The target was 5-carboxymethyl-2-hydroxymuconate isomerase from Thiohalophilus: MPHLIIEYSVDCIDEQQAVTMVDAVFDTAKASGLFETRNIKSRAIPISAYRLGVEGRGFVCVRCRIHAGRSSEQKKQLSGEVVRALRELELGVAAITAEVVDMDPASYTRYYVD

The starting antibody Fv, with its heavy (HC) and light (LC) chains each numbered sequentially, was: VH: QVQLVQSGAEVKKPGASVKVSCKAFGYTFTKELIHWVRQAPGQGLEWVGWIYPNSDLTNYAQKFQGRVTMTRDTSISTAYMELSRLRSDDTAVYYCARATFPPPPFEIWGQGTMVTVSS VL: DIQMTQSPSSVSASVGDRVTIACRASESISSELNWYQQRPGKAPQLLIYAASKLESGVPSRFSGSGSGTDFTLTINSLQPEDFATYYCQQVYRSPLTFGGGTKLEIK

Co-folded model of the target and the binder:
């Protein structure tokens, strides 16, 4: 863990941009110093049906699922940096958001193939 | 050693194009941004844009939009910047620089390529 | 575009002196500021990133501070190799603009 899950409007964001978003979010998490690099998992999910309250088209939403125990300041810094990284890609979407979701370490299991 | 090695100096006439190369060594070329920065003689630094080699996504300063094209060839770990419709005020040293995603410090710089535009 | 204003444009100092260079952004850039050193005929080299974080291999006599719009590079106990031009750069929003530079000269 962490799992960095990007949902994006498929009508506004192409494959080139999606690959870039996955890598930008991965690198932001790596640069935070909160995680071992080998544990970071970043992915993007295309969304075809959506509606926004804001004027304009398209969105990107990132859910950062991390082990519970970080401070509110650390979590806000992480979500802030994720939004900043995606904003700099100039994706042309009306909304970019990120949140941090605490996960219970006691219920998380992993296995790596070595 | 991590390094960026640029192509040699160019002399061009106004209206021509120039293509500068930047070859990467010692790291995974596709996973780092390449920025381009220029410096006119006796002047400061001016950001031109970036390319992300893994996806080929580019971002150009508005001043250069329509005249600059950034490309890469991942098989030889090389980025390129092409500037068209050259004019005398494009005379500068052109640098490539490696950066990561934000905050993007420019950690490693190429040696620079002098481009001279004169009639 | 975010304008970056450096002051002074040049400064004369002696080996062993303490020098302070200022950089002001035309709008808040949080802490998204880098400092570079450029020796004559050479490419710039990164000194400080994120306003205050020292790049690996850079001597501890260099330090950076500030956030928002006002930033400072400080060089304690100048050495002969420190006589160069220094640039700040904002990386908050494209285009990623540089300050005009500060030339540090030997007195």
């Amino acid at each position: 863990m962490p799992h960095l899950i990007i949902e994006y409007s498929v009508d506004c964001i192409d494959e080139q941009q999606a690959v870039t978003m996955v890598d930008a979010v991965f690198d932001t998490a790596k640069a935070s110093g909160l995680f071992e690099t080998r544990n970071i998992k970043s992915r993007a999910i295309p969304i075809s049906a959506y509606r926004l309250g804001v004027e304009g088209r398209g969105f990107v939403c990132v859910r950062c699922r991390i082990h519970a125990g970080r401070s509110s300041e650390q979590k806000k810094q992480l979500s802030g940096e994720v939004v900043r990284a995606l904003r700099e890609l100039e994706l042309g979407v009306a909304a970019i958001t990120a949140e941090v979701v605490d996960m219970d370490p006691a219920s998380y299991t992993r296995y790596y193939v070595d | 050693q991590v390094q960026l090695v640029q192509s040699g100096a160019e002399v061009k006439k106004p209206g021509a194009s120039v293509k500068v190369s930047c070859k990467a060594f010692g790291y995974t070329f596709t996973k780092e941004l390449i920025h381009w920065v220029r410096q006119a003689p006796g002047q400061g630094l001016e950001w031109v844009g970036w390319i992300y080699p893994n996806s080929d996504l580019t971002n150009y300063a508005q001043k250069f939009q329509g005249r600059v094209t950034m490309t890469r060839d991942t098989s030889i770990s090389t980025a390129y910047m092409e500037l068209s419709r050259l004019r005398s005020d494009d005379t500068a040293v052109y640098y490539c620089a490696r950066a990561t995603f934000p905050p993007p410090p420019f950690e490693i710089w190429g040696q620079g390529t002098m481009v001279t535009v004169s009639s | 575009d975010i304008q970056m204003t450096q002051s002074p444009s040049s400064v004369s100092a002696s080996v062993g002196d303490r020098v302070t260079i200022a950089c002001r952004a035309s709008e808040s850039i949080s802490s998204e500021l880098n400092w570079y050193q450029q020796r004559p005929g050479k490419a710039p080299q990164l000194l400080i990133y994120a306003a205050s974080k020292l790049e690996s291999g850079v001597p501890s006599r260099f330090s950076g501070s500030g956030s928002g719009t006002d930033f400072t590079l400080t060089i304690n106990s100048l050495q002969p190799e420190d006589f160069a031009t220094y640039y700040c750069q904002q990386v908050y929003r494209s285009p990623l603009t540089f300050g005009g530079g500060t030339k540090l000269e030997i007195k």

All structures and outcomes here were computed, and none was confirmed by experiment.

## Trial 1: HC Pro102

Against the template, meaning the best design so far, the HC proline 102 to glutamine variant lost heavily on predicted affinity. This CDR-H3 proline had rested against the target's Ala85, and with glutamine the antibody could not be placed reliably. Proline restricts its backbone, so the change may have cost both a snug contact and the loop's shape.

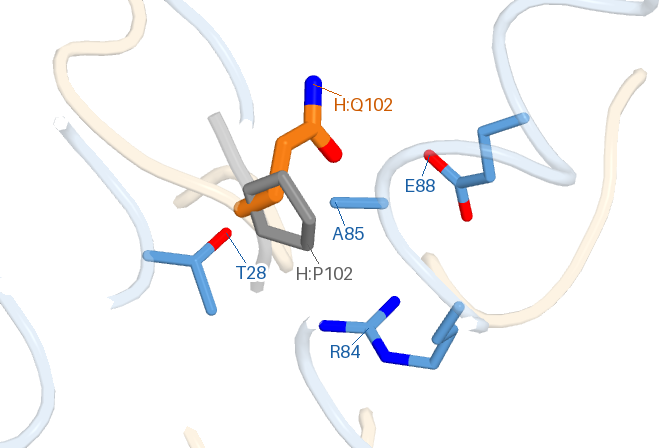
HC proline 102 (gray) to glutamine (orange), overlaid on the template's pose near target Thr28, Arg84, Ala85 and Glu88 (blue). The close-ups each come from a single predicted structure, whose polar contacts are dashed; some don't hold up in repeat predictions, and the text doesn't count them.

## Trial 2: HC Lys31

With HC lysine 31 changed to glycine, the antibody was expected to bind far worse. The CDR-H1 lysine had formed a salt bridge with target Asp23. Glycine has no side chain to pair with that acid, which may be why no convincing complex emerged.

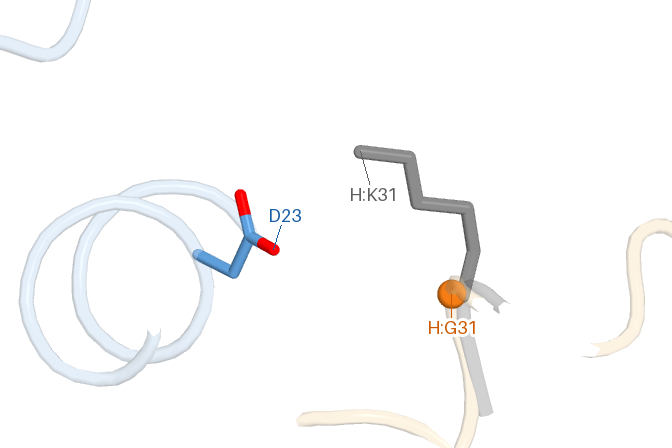
HC lysine 31 to glycine, overlaid on the template's pose beside target Asp23.

## Trial 3: HC Pro103

Changing HC proline 103 to tyrosine made a much weaker predicted binder. The CDR-H3 proline had leaned on target Arg84, whereas the variant's position was uncertain. A bulky aromatic ring was probably a poor substitute for a compact one that also stiffened the loop.

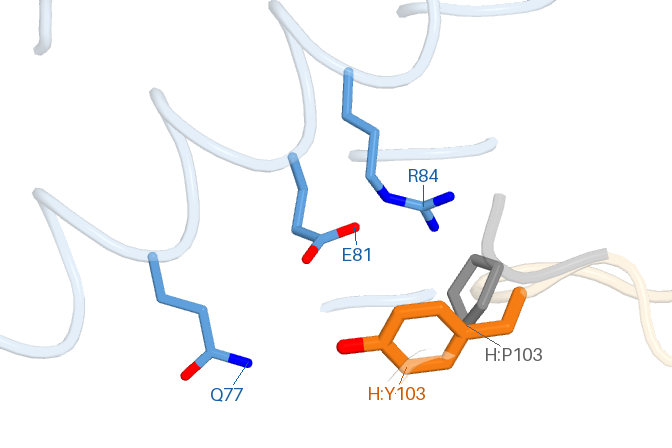
HC proline 103 to tyrosine, laid onto the template's pose near target Gln77, Glu81 and Arg84.

## Trial 4: HC Tyr52

HC tyrosine 52 to aspartate produced far weaker modelled binding. From CDR-H2, the tyrosine had covered target Thr20 and Asp23 and hydrogen-bonded to the latter. The variant had no dependable fit, plausibly because it removed the ring and brought a negative charge toward another.

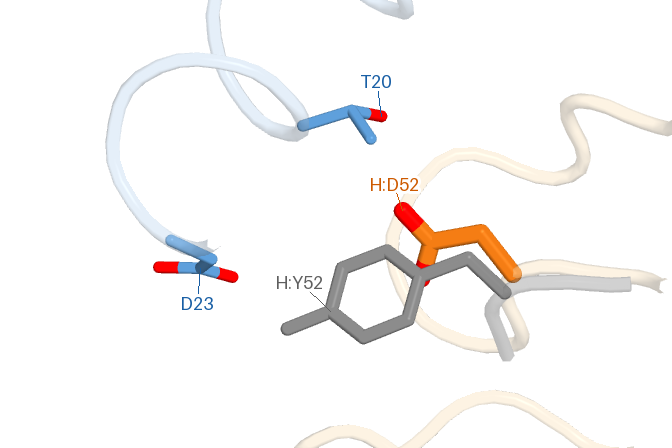
HC tyrosine 52 to aspartate, overlaid on the template's pose beside target Thr20 and Asp23.

## Trial 5: LC Tyr92

LC tyrosine 92 to arginine was predicted to weaken binding sharply. The CDR-L3 tyrosine had lain against target Arg87 and made a backbone hydrogen bond to it. Repulsion between two arginines could explain why the variant yielded no trustworthy complex.

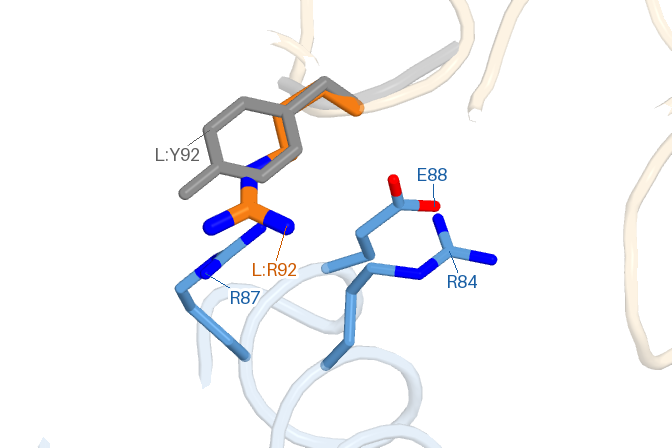
LC tyrosine 92 to arginine, laid onto the template's pose near target Arg84, Arg87 and Glu88.

## Trial 6: HC Tyr52

The HC tyrosine 52 to serine variant fell far behind the template on predicted affinity, and its placement was unresolved. Serine kept a hydroxyl but was probably too short to reach target Asp23 or cover Thr20. Because serine is neutral, charge alone could not account for the losses at this position.

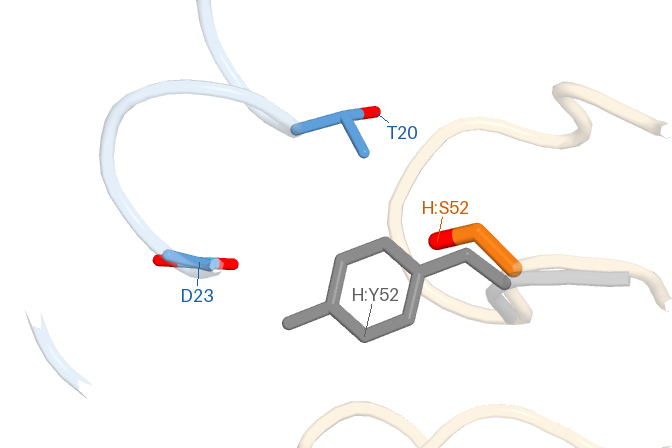
HC tyrosine 52 to serine, overlaid on the template's pose beside target Thr20 and Asp23.

## Trial 7: HC Phe101

With HC phenylalanine 101 changed to tyrosine, the antibody was expected to bind much worse. This CDR-H3 ring had nestled among target Thr20, Ala24, Asp27 and Leu89. One added hydroxyl left no reliable fit, suggesting little room for extra length or polarity.

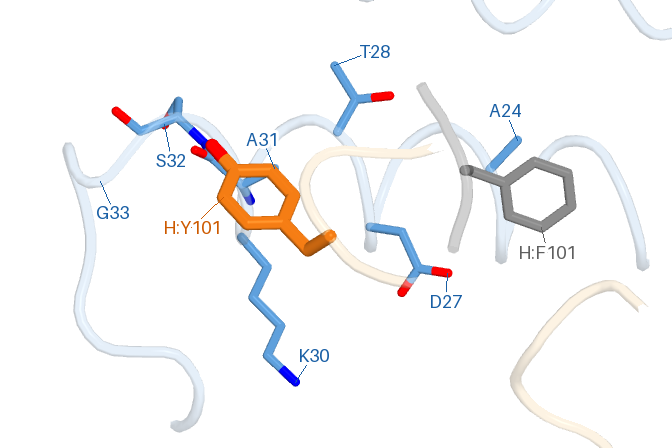
HC phenylalanine 101 to tyrosine, laid onto the template's pose near target Ala24, Asp27, Thr28 and Ala31.

## Trial 8: LC Ser31

Changing LC serine 31 to asparagine made an about equally effective predicted binder. Neither residue kept up a contact with the target from this CDR-L1 position, consistent with the tie. The starting design remained the template.

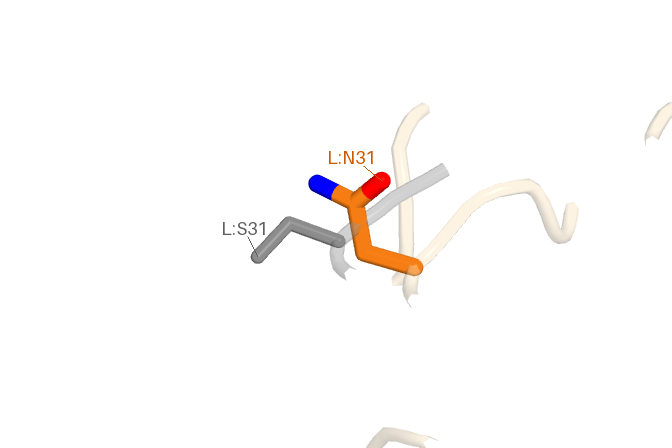
LC serine 31 to asparagine, with no target residue near enough to draw.

## Trial 9: HC Leu57

HC leucine 57 to histidine produced much weaker computed binding. The CDR-H2 leucine had sat against target Gln17 and Thr20, but the variant could not be positioned with confidence. Even polar residues offer carbon surfaces, and leucine likely matched these better than a flat, polar ring did.

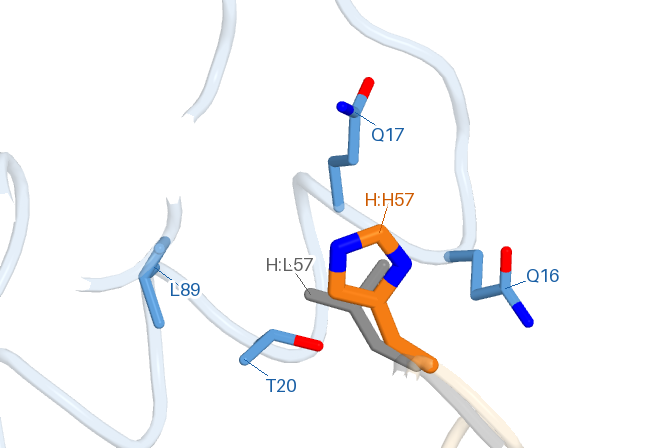
HC leucine 57 to histidine, overlaid on the template's pose near target Gln16, Gln17, Thr20 and Leu89.

## Trial 10: HC Asp56

HC aspartate 56 to glycine was predicted to strengthen binding, and the variant became the template. The aspartate had made a backbone hydrogen bond to target Gln16, which glycine only grazed, so the contacts did not explain the gain. Glycine tolerates unusual backbone angles and may have relaxed the CDR-H2 turn.

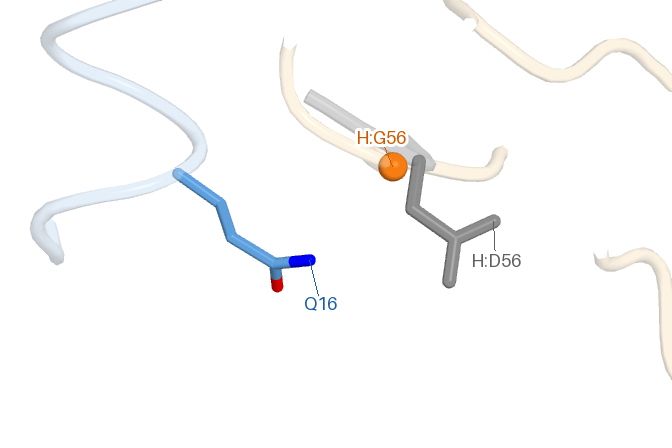
HC aspartate 56 to glycine, beside target Gln16.

## Trial 11: HC Pro104

Against the template, the HC proline 104 to arginine variant won on predicted affinity and was carried forward. The CDR-H3 proline had only brushed target Glu88. Arginine sat near the target's similarly charged Arg84, while HC Phe101 lost a contact with target Asp23. Neither observation explained the improvement.

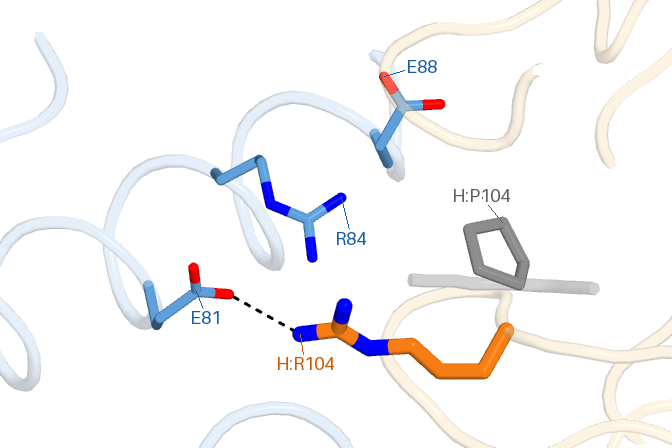
HC proline 104 to arginine, near target Glu81, Arg84 and Glu88.

## Trial 12: HC Lys31

With HC lysine 31 changed to glycine in the updated template, the antibody was expected to bind worse, though the drop was smaller than in trial 2. Here lysine lacked its earlier salt bridge and, like glycine, merely skimmed target Asp27.

Nearby, HC Tyr52 moved its hydrogen bond from target Asp23 to Asp27, HC Asn54 settled against target Asp23, and HC Ser55 shifted its packing from target Gln16 to Thr20. The lysine may therefore have helped keep CDR-H2 aligned.

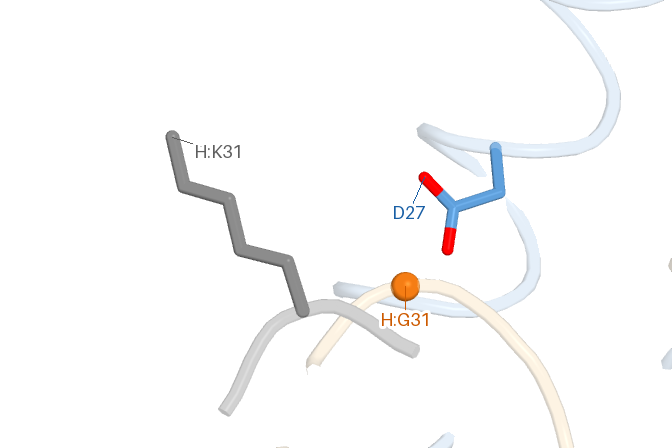
HC lysine 31 to glycine, beside target Asp27.

## Trial 13: LC Glu32

Changing LC glutamate 32 to tyrosine made a stronger predicted binder, which became the template. The CDR-L1 glutamate had formed a salt bridge with target Arg84 but also lay near the negatively charged target Glu81. Tyrosine lay against both and hydrogen-bonded to Glu81, while HC Pro103 gained contact with target Glu88. Replacing a repulsion with a hydrogen bond and broader packing apparently outweighed the lost salt bridge.

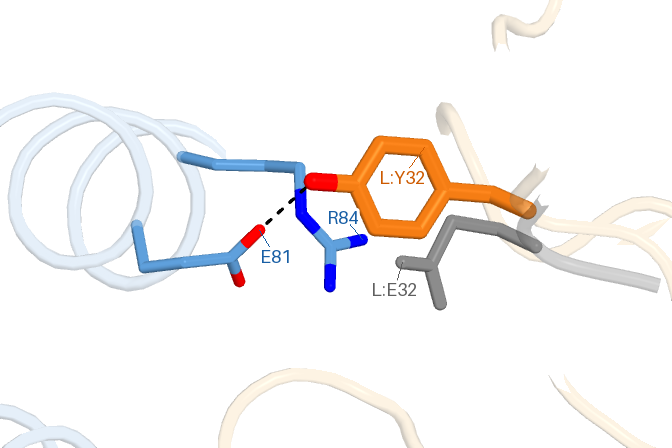
LC glutamate 32 to tyrosine, beside target Glu81 and Arg84.

## Trial 14: HC Pro103

HC proline 103 to arginine produced far weaker modelled binding. The proline had been resting on target Glu88, yet offering that acid a positive partner gave no credible complex. Together with the tyrosine result, this suggested that proline's compact, rigid shape was what mattered.

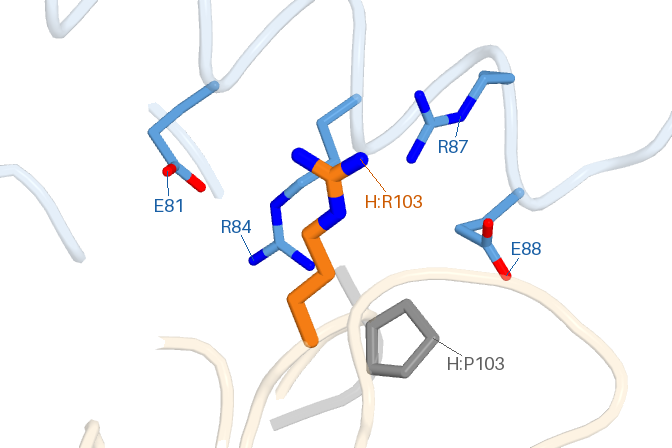
HC proline 103 to arginine, overlaid on the template's pose near target Glu81, Arg84, Arg87 and Glu88.

## Trial 15: HC Ser55

HC serine 55 to glutamine was predicted to weaken binding. Glutamine preserved this CDR-H2 position's backbone hydrogen bond to target Gln16 and its contact with Val19, but lost the hydrogen bond to Thr20. New packing of HC Leu57 on target Leu89 and HC Pro103 on target Arg84 seemingly did not compensate.

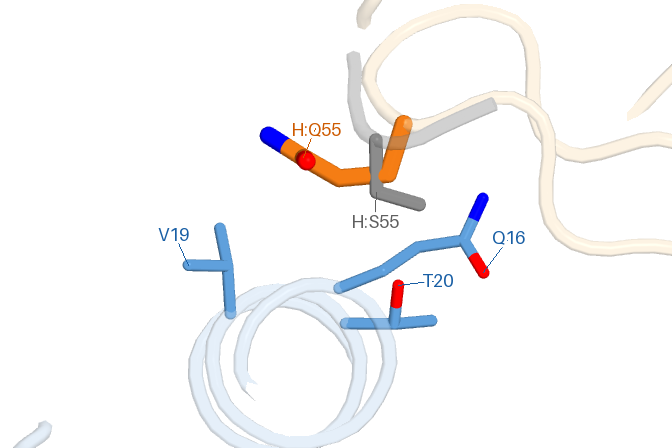
HC serine 55 to glutamine, near target Gln16, Val19 and Thr20.

## Trial 16: HC Phe101

The HC phenylalanine 101 to asparagine variant lost to the template by a wide margin on predicted affinity. The ring had spanned target Thr20, Ala24 and Leu89, and without it no clear binding arrangement emerged. A small, polar amide presumably could not cover that largely hydrophobic patch.

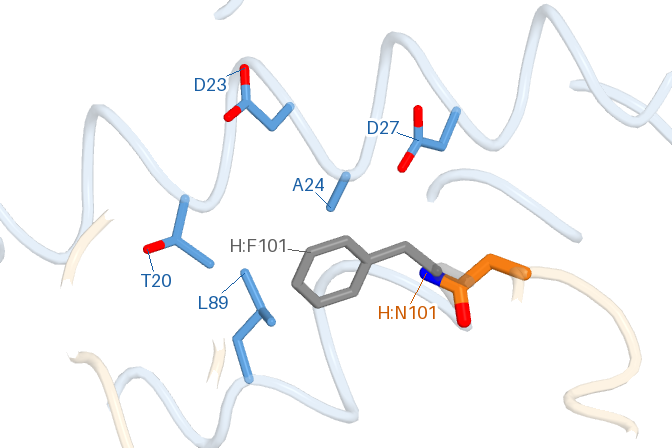
HC phenylalanine 101 to asparagine, laid onto the template's pose near target Thr20, Ala24, Asp27 and Leu89.

## Trial 17: HC Ser55

With HC serine 55 changed to leucine, the antibody was expected to bind far worse. Serine had engaged target Gln16, Val19 and Thr20, whereas this variant could not be placed reliably. Leucine, like glutamine, is larger than serine, but its side chain cannot hydrogen-bond at all, perhaps explaining the steeper loss.

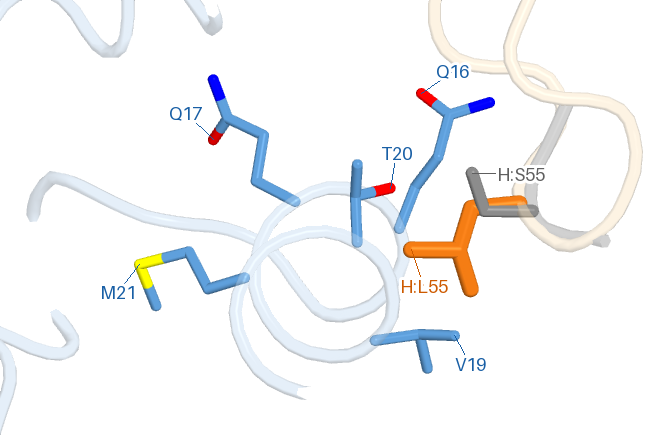
HC serine 55 to leucine, overlaid on the template's pose near target Gln16, Val19 and Thr20.

## Trial 18: HC Tyr52

Changing HC tyrosine 52 to leucine made a much weaker predicted binder with no well-defined fit. Leucine offered hydrophobic bulk, but lacked the flat ring that had covered target Thr20 and Asp23 and the hydroxyl able to bond to Asp23. The position seemed to favor having both.

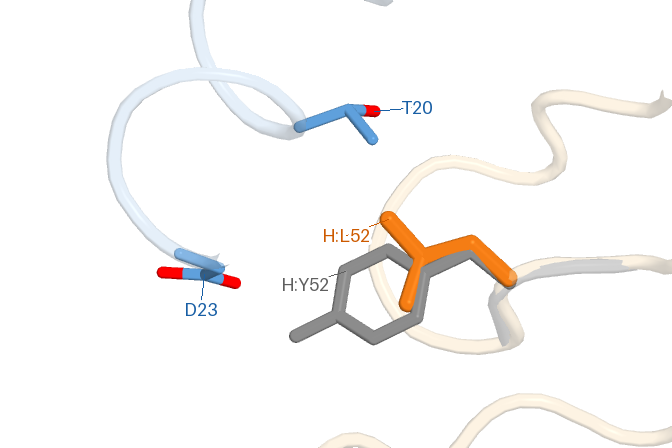
HC tyrosine 52 to leucine, laid onto the template's pose beside target Thr20 and Asp23.

## What the predictions favored

The best design combined HC aspartate 56 to glycine, HC proline 104 to arginine and LC glutamate 32 to tyrosine: VH: QVQLVQSGAEVKKPGASVKVSCKAFGYTFTKELIHWVRQAPGQGLEWVGWIYPNSGLTNYAQKFQGRVTMTRDTSISTAYMELSRLRSDDTAVYYCARATFPPRPFEIWGQGTMVTVSS VL: DIQMTQSPSSVSASVGDRVTIACRASESISSYLNWYQQRPGKAPQLLIYAASKLESGVPSRFSGSGSGTDFTLTINSLQPEDFATYYCQQVYRSPLTFGGGTKLEIK

Its predicted binding was far better than the starting design's, and its interface was modelled with moderate confidence.

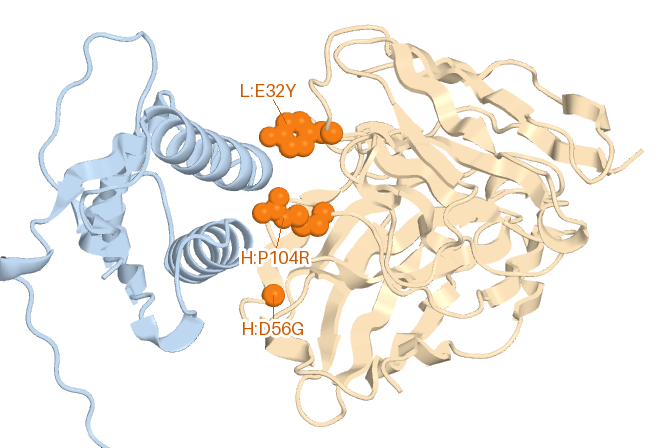
The final complex, with the target in pale blue, the antibody in pale orange and the changed side chains as orange spheres.

Along the target's helix from Gln16 to Asp27, the predictions favored an aromatic hydrogen-bond donor at HC Tyr52, a small hydroxyl at HC Ser55, glycine at HC 56 and aliphatic packing at HC Leu57, with lysine retained at HC 31. HC Phe101 supplied a nonpolar ring bridging that helix and target Leu89.

Along target Glu81 to Leu89, they favored compact prolines at HC 102 and 103, a neutral tyrosine at LC 32 facing the oppositely charged Glu81 and Arg84, and tyrosine at LC 92 beside Arg87. Arginine was preferred to proline at HC 104 for unclear reasons. HC Trp50, Asn54 and Asn59 and LC Val91 and Ser94 also made contacts but were never varied.

The predictions argued against replacing the prolines at HC 102 and 103, adding polarity at HC 57 or 101, enlarging HC Ser55, giving up HC Tyr52, or placing an acid at LC 32 or arginine at LC 92.